Q: The target is a bacterial PIN domain-containing protein.

Target sequence: MDIVSDASAFLAVALNEADREWVIEKTSGCGIISPEVLPYEIGNALIAVKRKGRLTDREVLWAFDVAQSIAVRLVSVKIHDALRIATRFNIYAYDAYYVECCLENRLPLMSLDERMCEVARKLGIKVVG

Starting minibinder sequence: MTKEEIRKLFGEHFVATSDTTGTARKLIRKLGGKEKKKLEKAMDEHLATAKKIANIFAELLSQ

Co-folded model of the target and the binder:
């Protein structure tokens, strides 16, 4: 079974957060597909964690390497369609790319971001969990 | 071996890599000087190797 996953799920595992076991269980054996922006979003999130004092400079690089150690098929999405979602639901474009990815590929969403999940459900996208 | 089985083993590799990194982080925060630098270099090398293994998994899944 294939799923679309965002940065929040990868970071839960890579940073050993509380939701890591749930993410591992729900993604076991699944094919993982994400928009091409995923690695950049992971990098941005890691810097945010570092700025909060929870990671050192070197640990940012290590966490990124950990996140890169899982197979993800990176795909393009139709940016105009994603931006229509972003404007309709008043969400950031980065979140809309994941939602659009689900629609284009007819796949469920795996995310720990509740706002992204809420928008996905309103569009008829199944949310893992 | 099925693609689902390969994905499961790849997930186990990801978890193991994450666990090793977490352990190293805990120890490095208590170390200083030469010992800290030694562990940091060893972890850099470990993660480079873990990436090579991940690339092999990715190749298997693309077949």

A: All structures and binding effects discussed here are computed, not measured.

Q: The first trial combines Arg7→Asn in the binder's first helix with Met43→Val in its second. Arg7 lies against target Gly29, Cys30 and Gly31, and Met43 against target Trp62. What happens?

A: The pair is predicted to stabilize the complex greatly and becomes the current lead. Asn7 keeps target Gly29 and Cys30, and Val43 keeps Trp62. Binder Thr17 gains target Ser69, while binder Thr21 and Arg25 leave Trp62, and Arg25 loses its salt bridge to target Glu59. Neither replacement can be credited alone.

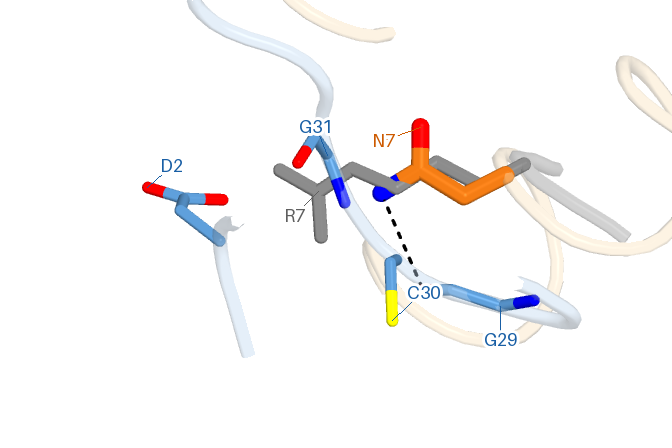
Arg7→Asn beside target Gly29, Cys30 and Gly31, with the old side chain gray, the new one orange and target residues blue. Dashes in these pictures mark polar contacts in a single prediction; only those that persist from model to model count as bonds in the text.

Q: Binder Arg25, in the first helix, now rests against target Glu59. What does Arg25→Trp do?

A: It is predicted to destabilize the complex strongly. Tryptophan reaches target Glu59, Trp62 and Ala63, but binder Ser18 loses target Val13. The added surface may not repay losing a positive charge near Glu59.

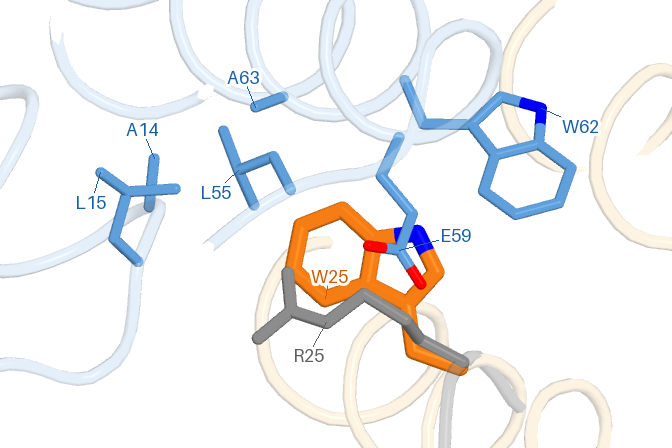
Arg25→Trp with target Glu59, Trp62 and Ala63.

Q: In the second helix, binder Asp44 hydrogen-bonds to target Trp62. How does Asp44→Met fare?

A: A large destabilization is predicted. Methionine only grazes target Arg58 and Trp62, and binder Thr17 loses target Ser69. Giving up the carboxylate's hydrogen bond is the likely cost.

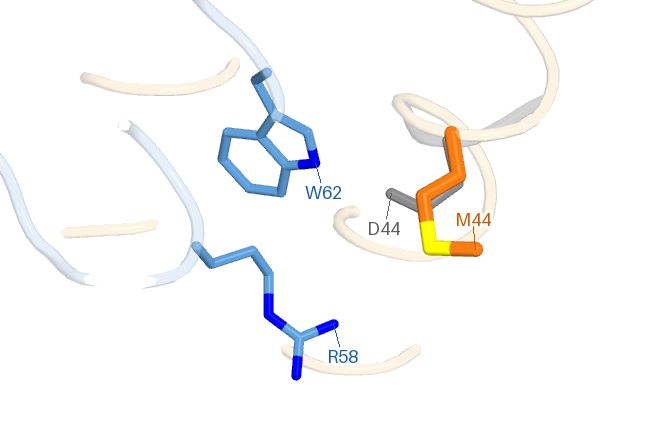
Asp44→Met with target Arg58 and Trp62.

Q: Back at the contact with target Glu59, what about Arg25→His?

A: This is predicted to destabilize the complex greatly. Histidine still meets Glu59, but binder Ser18 again loses target Val13. Both ring substitutes are largely uncharged, suggesting that arginine's charge and flexible reach matter.

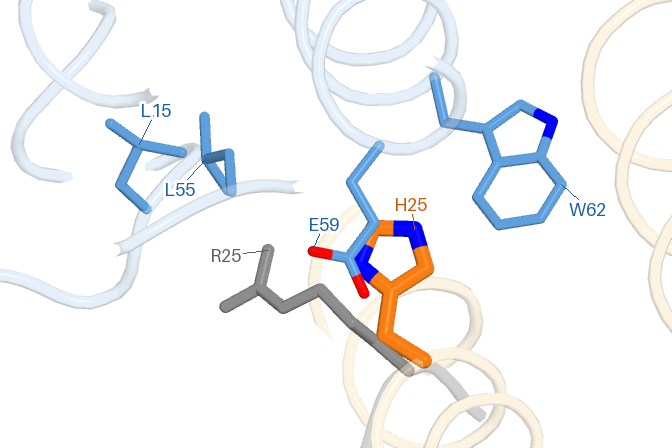
Arg25→His with target Glu59 and Trp62.

Q: Binder Gly11, in the first helix, just brushes target Ile70. What follows from Gly11→Ala?

A: The replacement is predicted to destabilize the complex. Alanine's contact with Ile70 is equally faint, so the contacts do not explain the result.

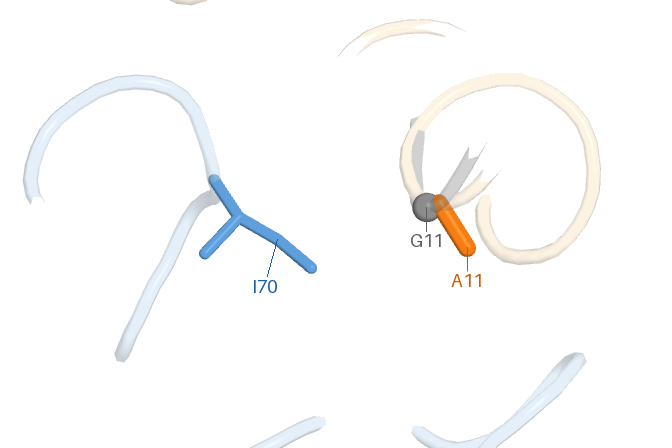
Gly11→Ala beside target Ile70.

Q: Further along, binder Ser18 sits against target Val13 and hydrogen-bonds to target Arg20 and the backbone of Val13 and Ala14. And Ser18→Met?

A: The prediction is a strongly destabilized complex, with no reliable placement of the binder. Methionine probably fits poorly where a small hydroxyl meets the target backbone.

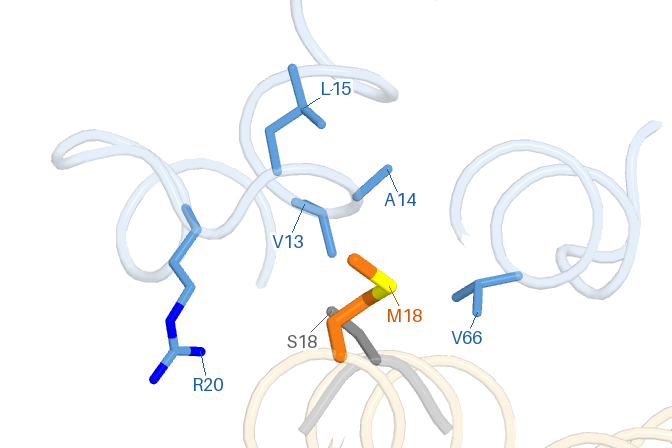
Ser18→Met with target Val13, Ala14 and Arg20.

Q: Binder Val43 leans on target Trp62. What does Val43→Tyr bring?

A: It is predicted to destabilize the complex substantially. Tyrosine still touches Trp62, and binder Arg25 regains that contact, so no lost interaction explains it. The ring may simply be too bulky.

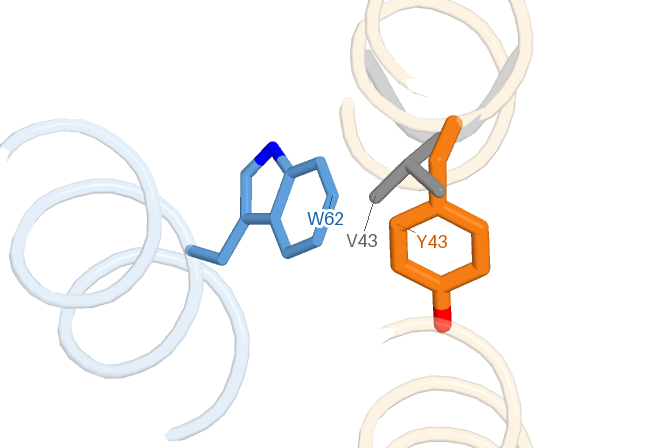
Val43→Tyr beside target Trp62.

Q: Binder Phe14, in the first helix, nestles among target Phe10, Val13, Val66 and Ile70. How about Phe14→Leu?

A: Strong destabilization is predicted. Leucine touches only target Ser69 and Ile70. Binder Ser18 and Asp19 gain hydrogen bonds to target Asn16, but binder Asn7, Thr17 and Leu47 lose contacts. Leucine seems too small to fill this hydrophobic patch.

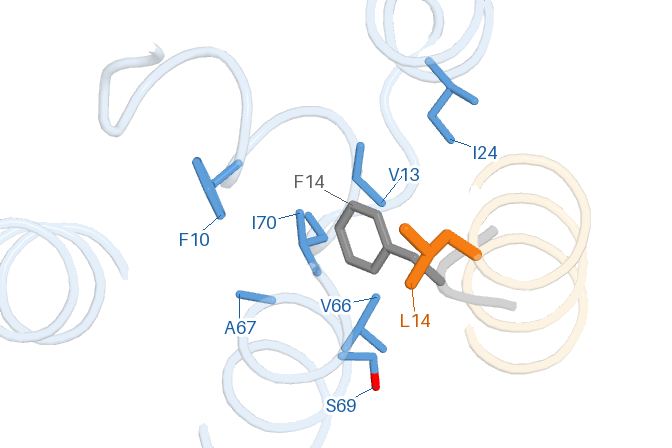
Phe14→Leu with target Phe10, Val13, Val66 and Ile70.

Q: Another trial pairs Phe14→Ile, at that same patch, with Arg29→His. Binder Arg29 forms a salt bridge with target Glu59 and hydrogen-bonds to the backbone of target Arg54. What results?

A: Together they are predicted to destabilize the complex greatly. Ile14 meets target Ile24, Ser69 and Ile70 but misses Phe10, Val13 and Val66. His29 makes only a hydrogen bond to Glu59, and binder Asp19 approaches the like-charged target Glu21. Poorer packing and charge pairing may both contribute.

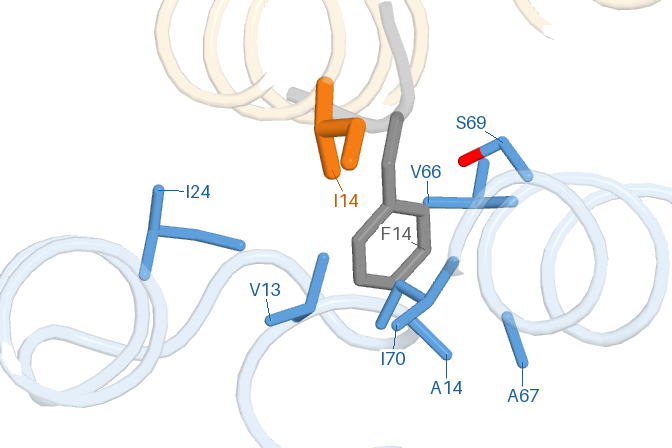
Phe14→Ile with target Ile24, Ser69 and Ile70.

Q: Binder Leu47, in the second helix, lies against target Trp62 and Asp65. What does Leu47→Glu do?

A: It is predicted to destabilize the complex severely, and the binder's position becomes uncertain. Plausibly, glutamate sacrifices hydrophobic contact with Trp62 while repelling Asp65.

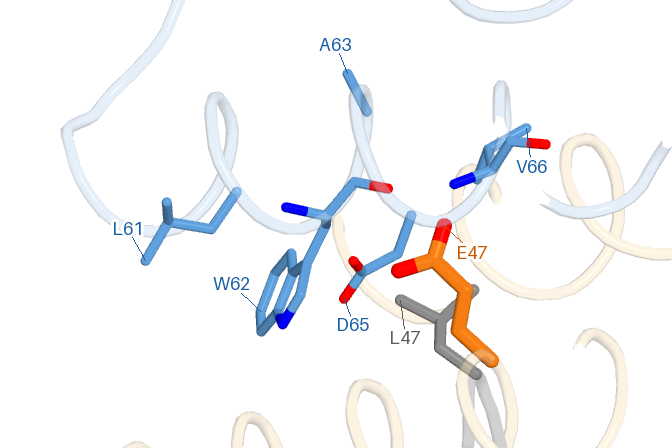
Leu47→Glu, overlaid on the earlier design's pose, with target Trp62 and Asp65.

Q: Binder Asp19, in the first helix, has a salt bridge to target Arg20. What about Asp19→Glu?

A: Predicted stability is essentially unchanged, so the current lead keeps Asp19. Glutamate only skims target Asn16 and Arg20, while binder Phe14 gains target Ala67. The bridge may matter little, or the new contact may offset its loss.

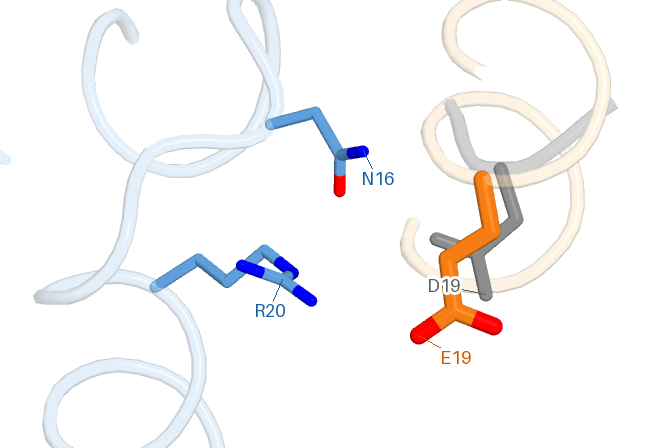
Asp19→Glu with target Asn16 and Arg20.

Q: Nearby, binder Gly22 has no lasting contact with the target. How does Gly22→Asn fare?

A: It is predicted to stabilize the complex and joins the current lead. Asparagine hydrogen-bonds to the backbone of target Ala14, and binder Arg25 recovers its salt bridge to target Glu59 and its contact with Trp62. The amide apparently reaches a partner that glycine cannot.

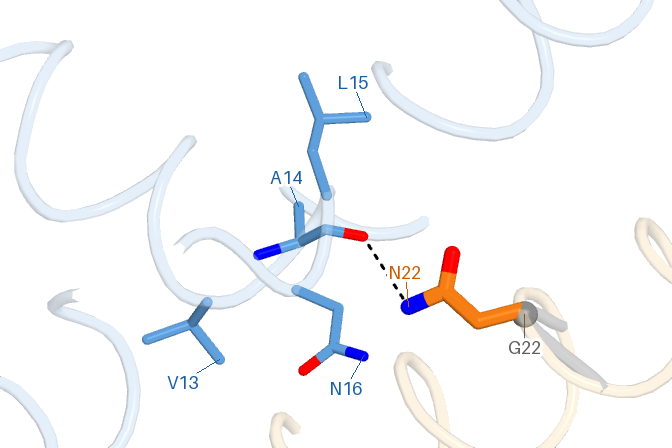
Gly22→Asn with target Val13, Ala14, Leu15 and Asn16.

Q: Returning to binder Val43 against target Trp62, what does Val43→Ile change?

A: The complex is predicted to be about as stable, and Val43 stays. Isoleucine keeps the same contact, suggesting that either compact, branched side chain suits the spot.

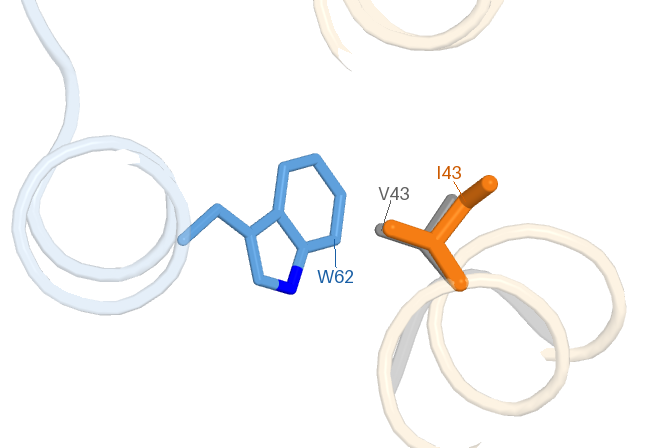
Val43→Ile beside target Trp62.

Q: The binder's own Phe10, in the first helix, covers target Ser69, Ile70 and Ala71. What comes of Phe10→Asn?

A: This replacement is predicted to stabilize the complex greatly and is carried forward. Asparagine touches target Ala71 and hydrogen-bonds to its backbone. Binder Lys51 gains a salt bridge to target Asp65 and binder Ala54 reaches target Ile70, though binder His13 loses target Ser69. A smaller polar residue may satisfy this loop's backbone while letting the second helix settle closer.

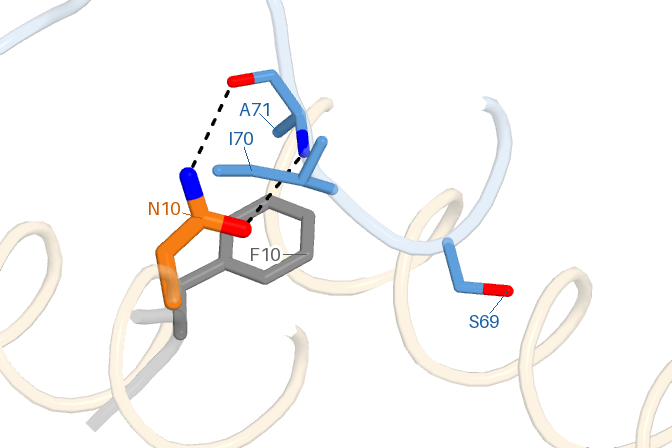
Phe10→Asn with target Ser69, Ile70 and Ala71.

Q: Binder Ser18 now touches target Val13, and binder Asn22 bonds to the backbone of target Ala14. What about Ser18→His with Asn22→Ile?

A: The combination is predicted to destabilize the complex strongly. His18 hydrogen-bonds to target Arg20 and the backbone of Val13 and Ala14, but Ile22 finds no consistent partner, and binder Arg25 loses its Glu59 salt bridge and Trp62 contact. Losing the amide or crowding position 18 could be responsible; this trial cannot separate them.

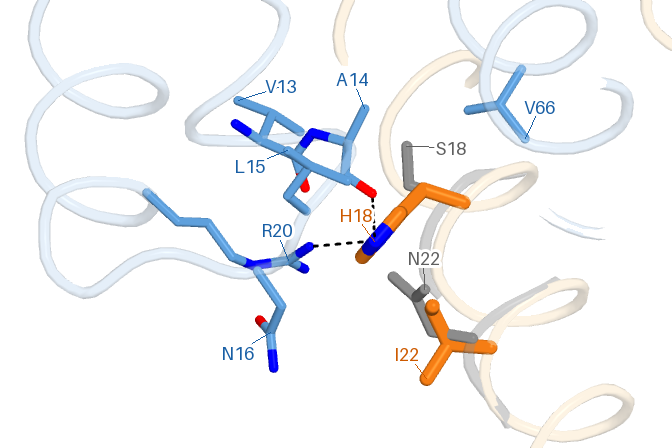
Ser18→His and Asn22→Ile with target Val13, Ala14, Asn16 and Arg20.

Q: Binder Phe57, in the second helix, lightly brushes target Ala71. And Phe57→Met?

A: Predicted stability holds about level, and the current lead keeps Phe57. Methionine's contact is just as marginal, which fits a peripheral position, although binder Glu4 loses its contact with target Gly29 and binder Asn7 its hydrogen bond there.

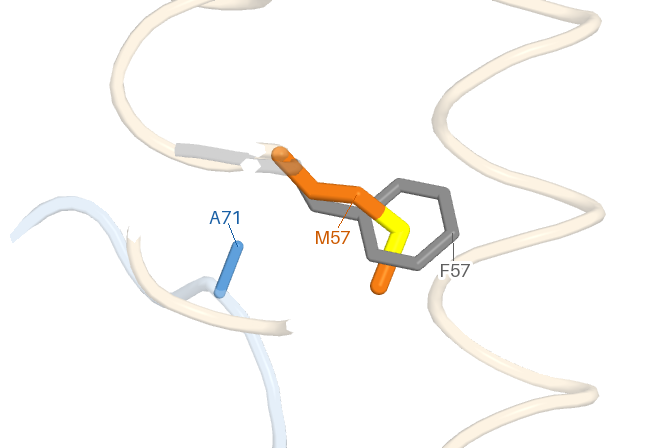
Phe57→Met beside target Ala71.

Q: What happens with Phe14→Val and Phe57→Trp together, where the old rings respectively fill the target's hydrophobic patch and skim its Ala71?

A: A large destabilization of the complex is predicted. Val14 reaches only target Ser69 and Ile70, Trp57 makes no persistent contact, and binder Asn22 loses its bond to target Ala14. The leucine trial points to position 14 as the likelier cause, though Trp57 may contribute.

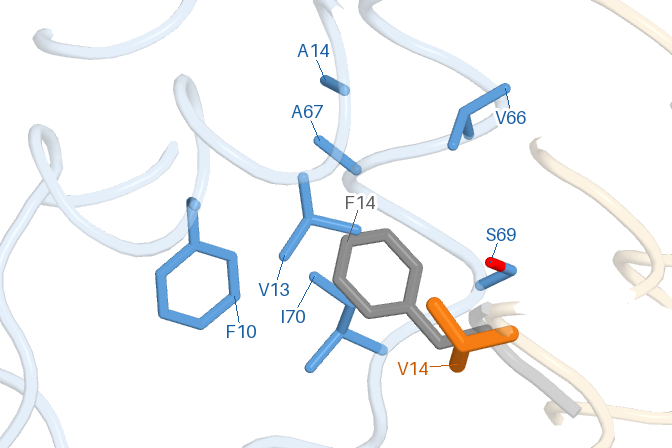
Phe14→Val with target Phe10, Val13, Val66, Ser69 and Ile70.

Q: Which design comes out best overall?

A: The one carrying Arg7→Asn, Phe10→Asn, Gly22→Asn and Met43→Val, which together are predicted to stabilize the complex greatly relative to the start.

Its sequence: MTKEEINKLNGEHFVATSDTTNTARKLIRKLGGKEKKKLEKAVDEHLATAKKIANIFAELLSQ

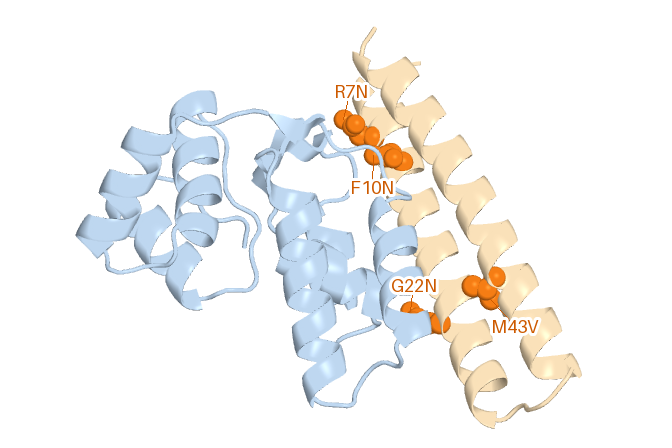
The whole final complex, with the target pale blue, the binder pale orange and side chains that differ from the start as orange spheres.

Q: What does this target want from a binder?

A: The predictions favor a hydrophobic center, with binder Phe14 against target Phe10, Val13, Val66 and Ile70, and with binder Leu47 and a valine or isoleucine at 43 against target Trp62. Around it, they favor small polar side chains near the target backbone: binder Asn10 at Ala71, Asn22 at Ala14 and Ser18 beside Val13. Binder Asn7 bonds to the backbone of target Gly29, though its separate value is unknown.

Charges are complementary in the modelled interface: binder Arg25 and Arg29 pair with target Glu59, binder Lys51 with target Asp65, and binder Glu40 and Asp44 with target Arg58. Asp44 also hydrogen-bonds to target Trp62.

Binder positions 19 and 57 appear to tolerate glutamate and methionine, respectively. The predictions disfavor smaller aliphatic residues at 14, bulky ones at 18 or 43, alanine at 11, rings in place of Arg25, methionine at 44 and a negative charge at 47.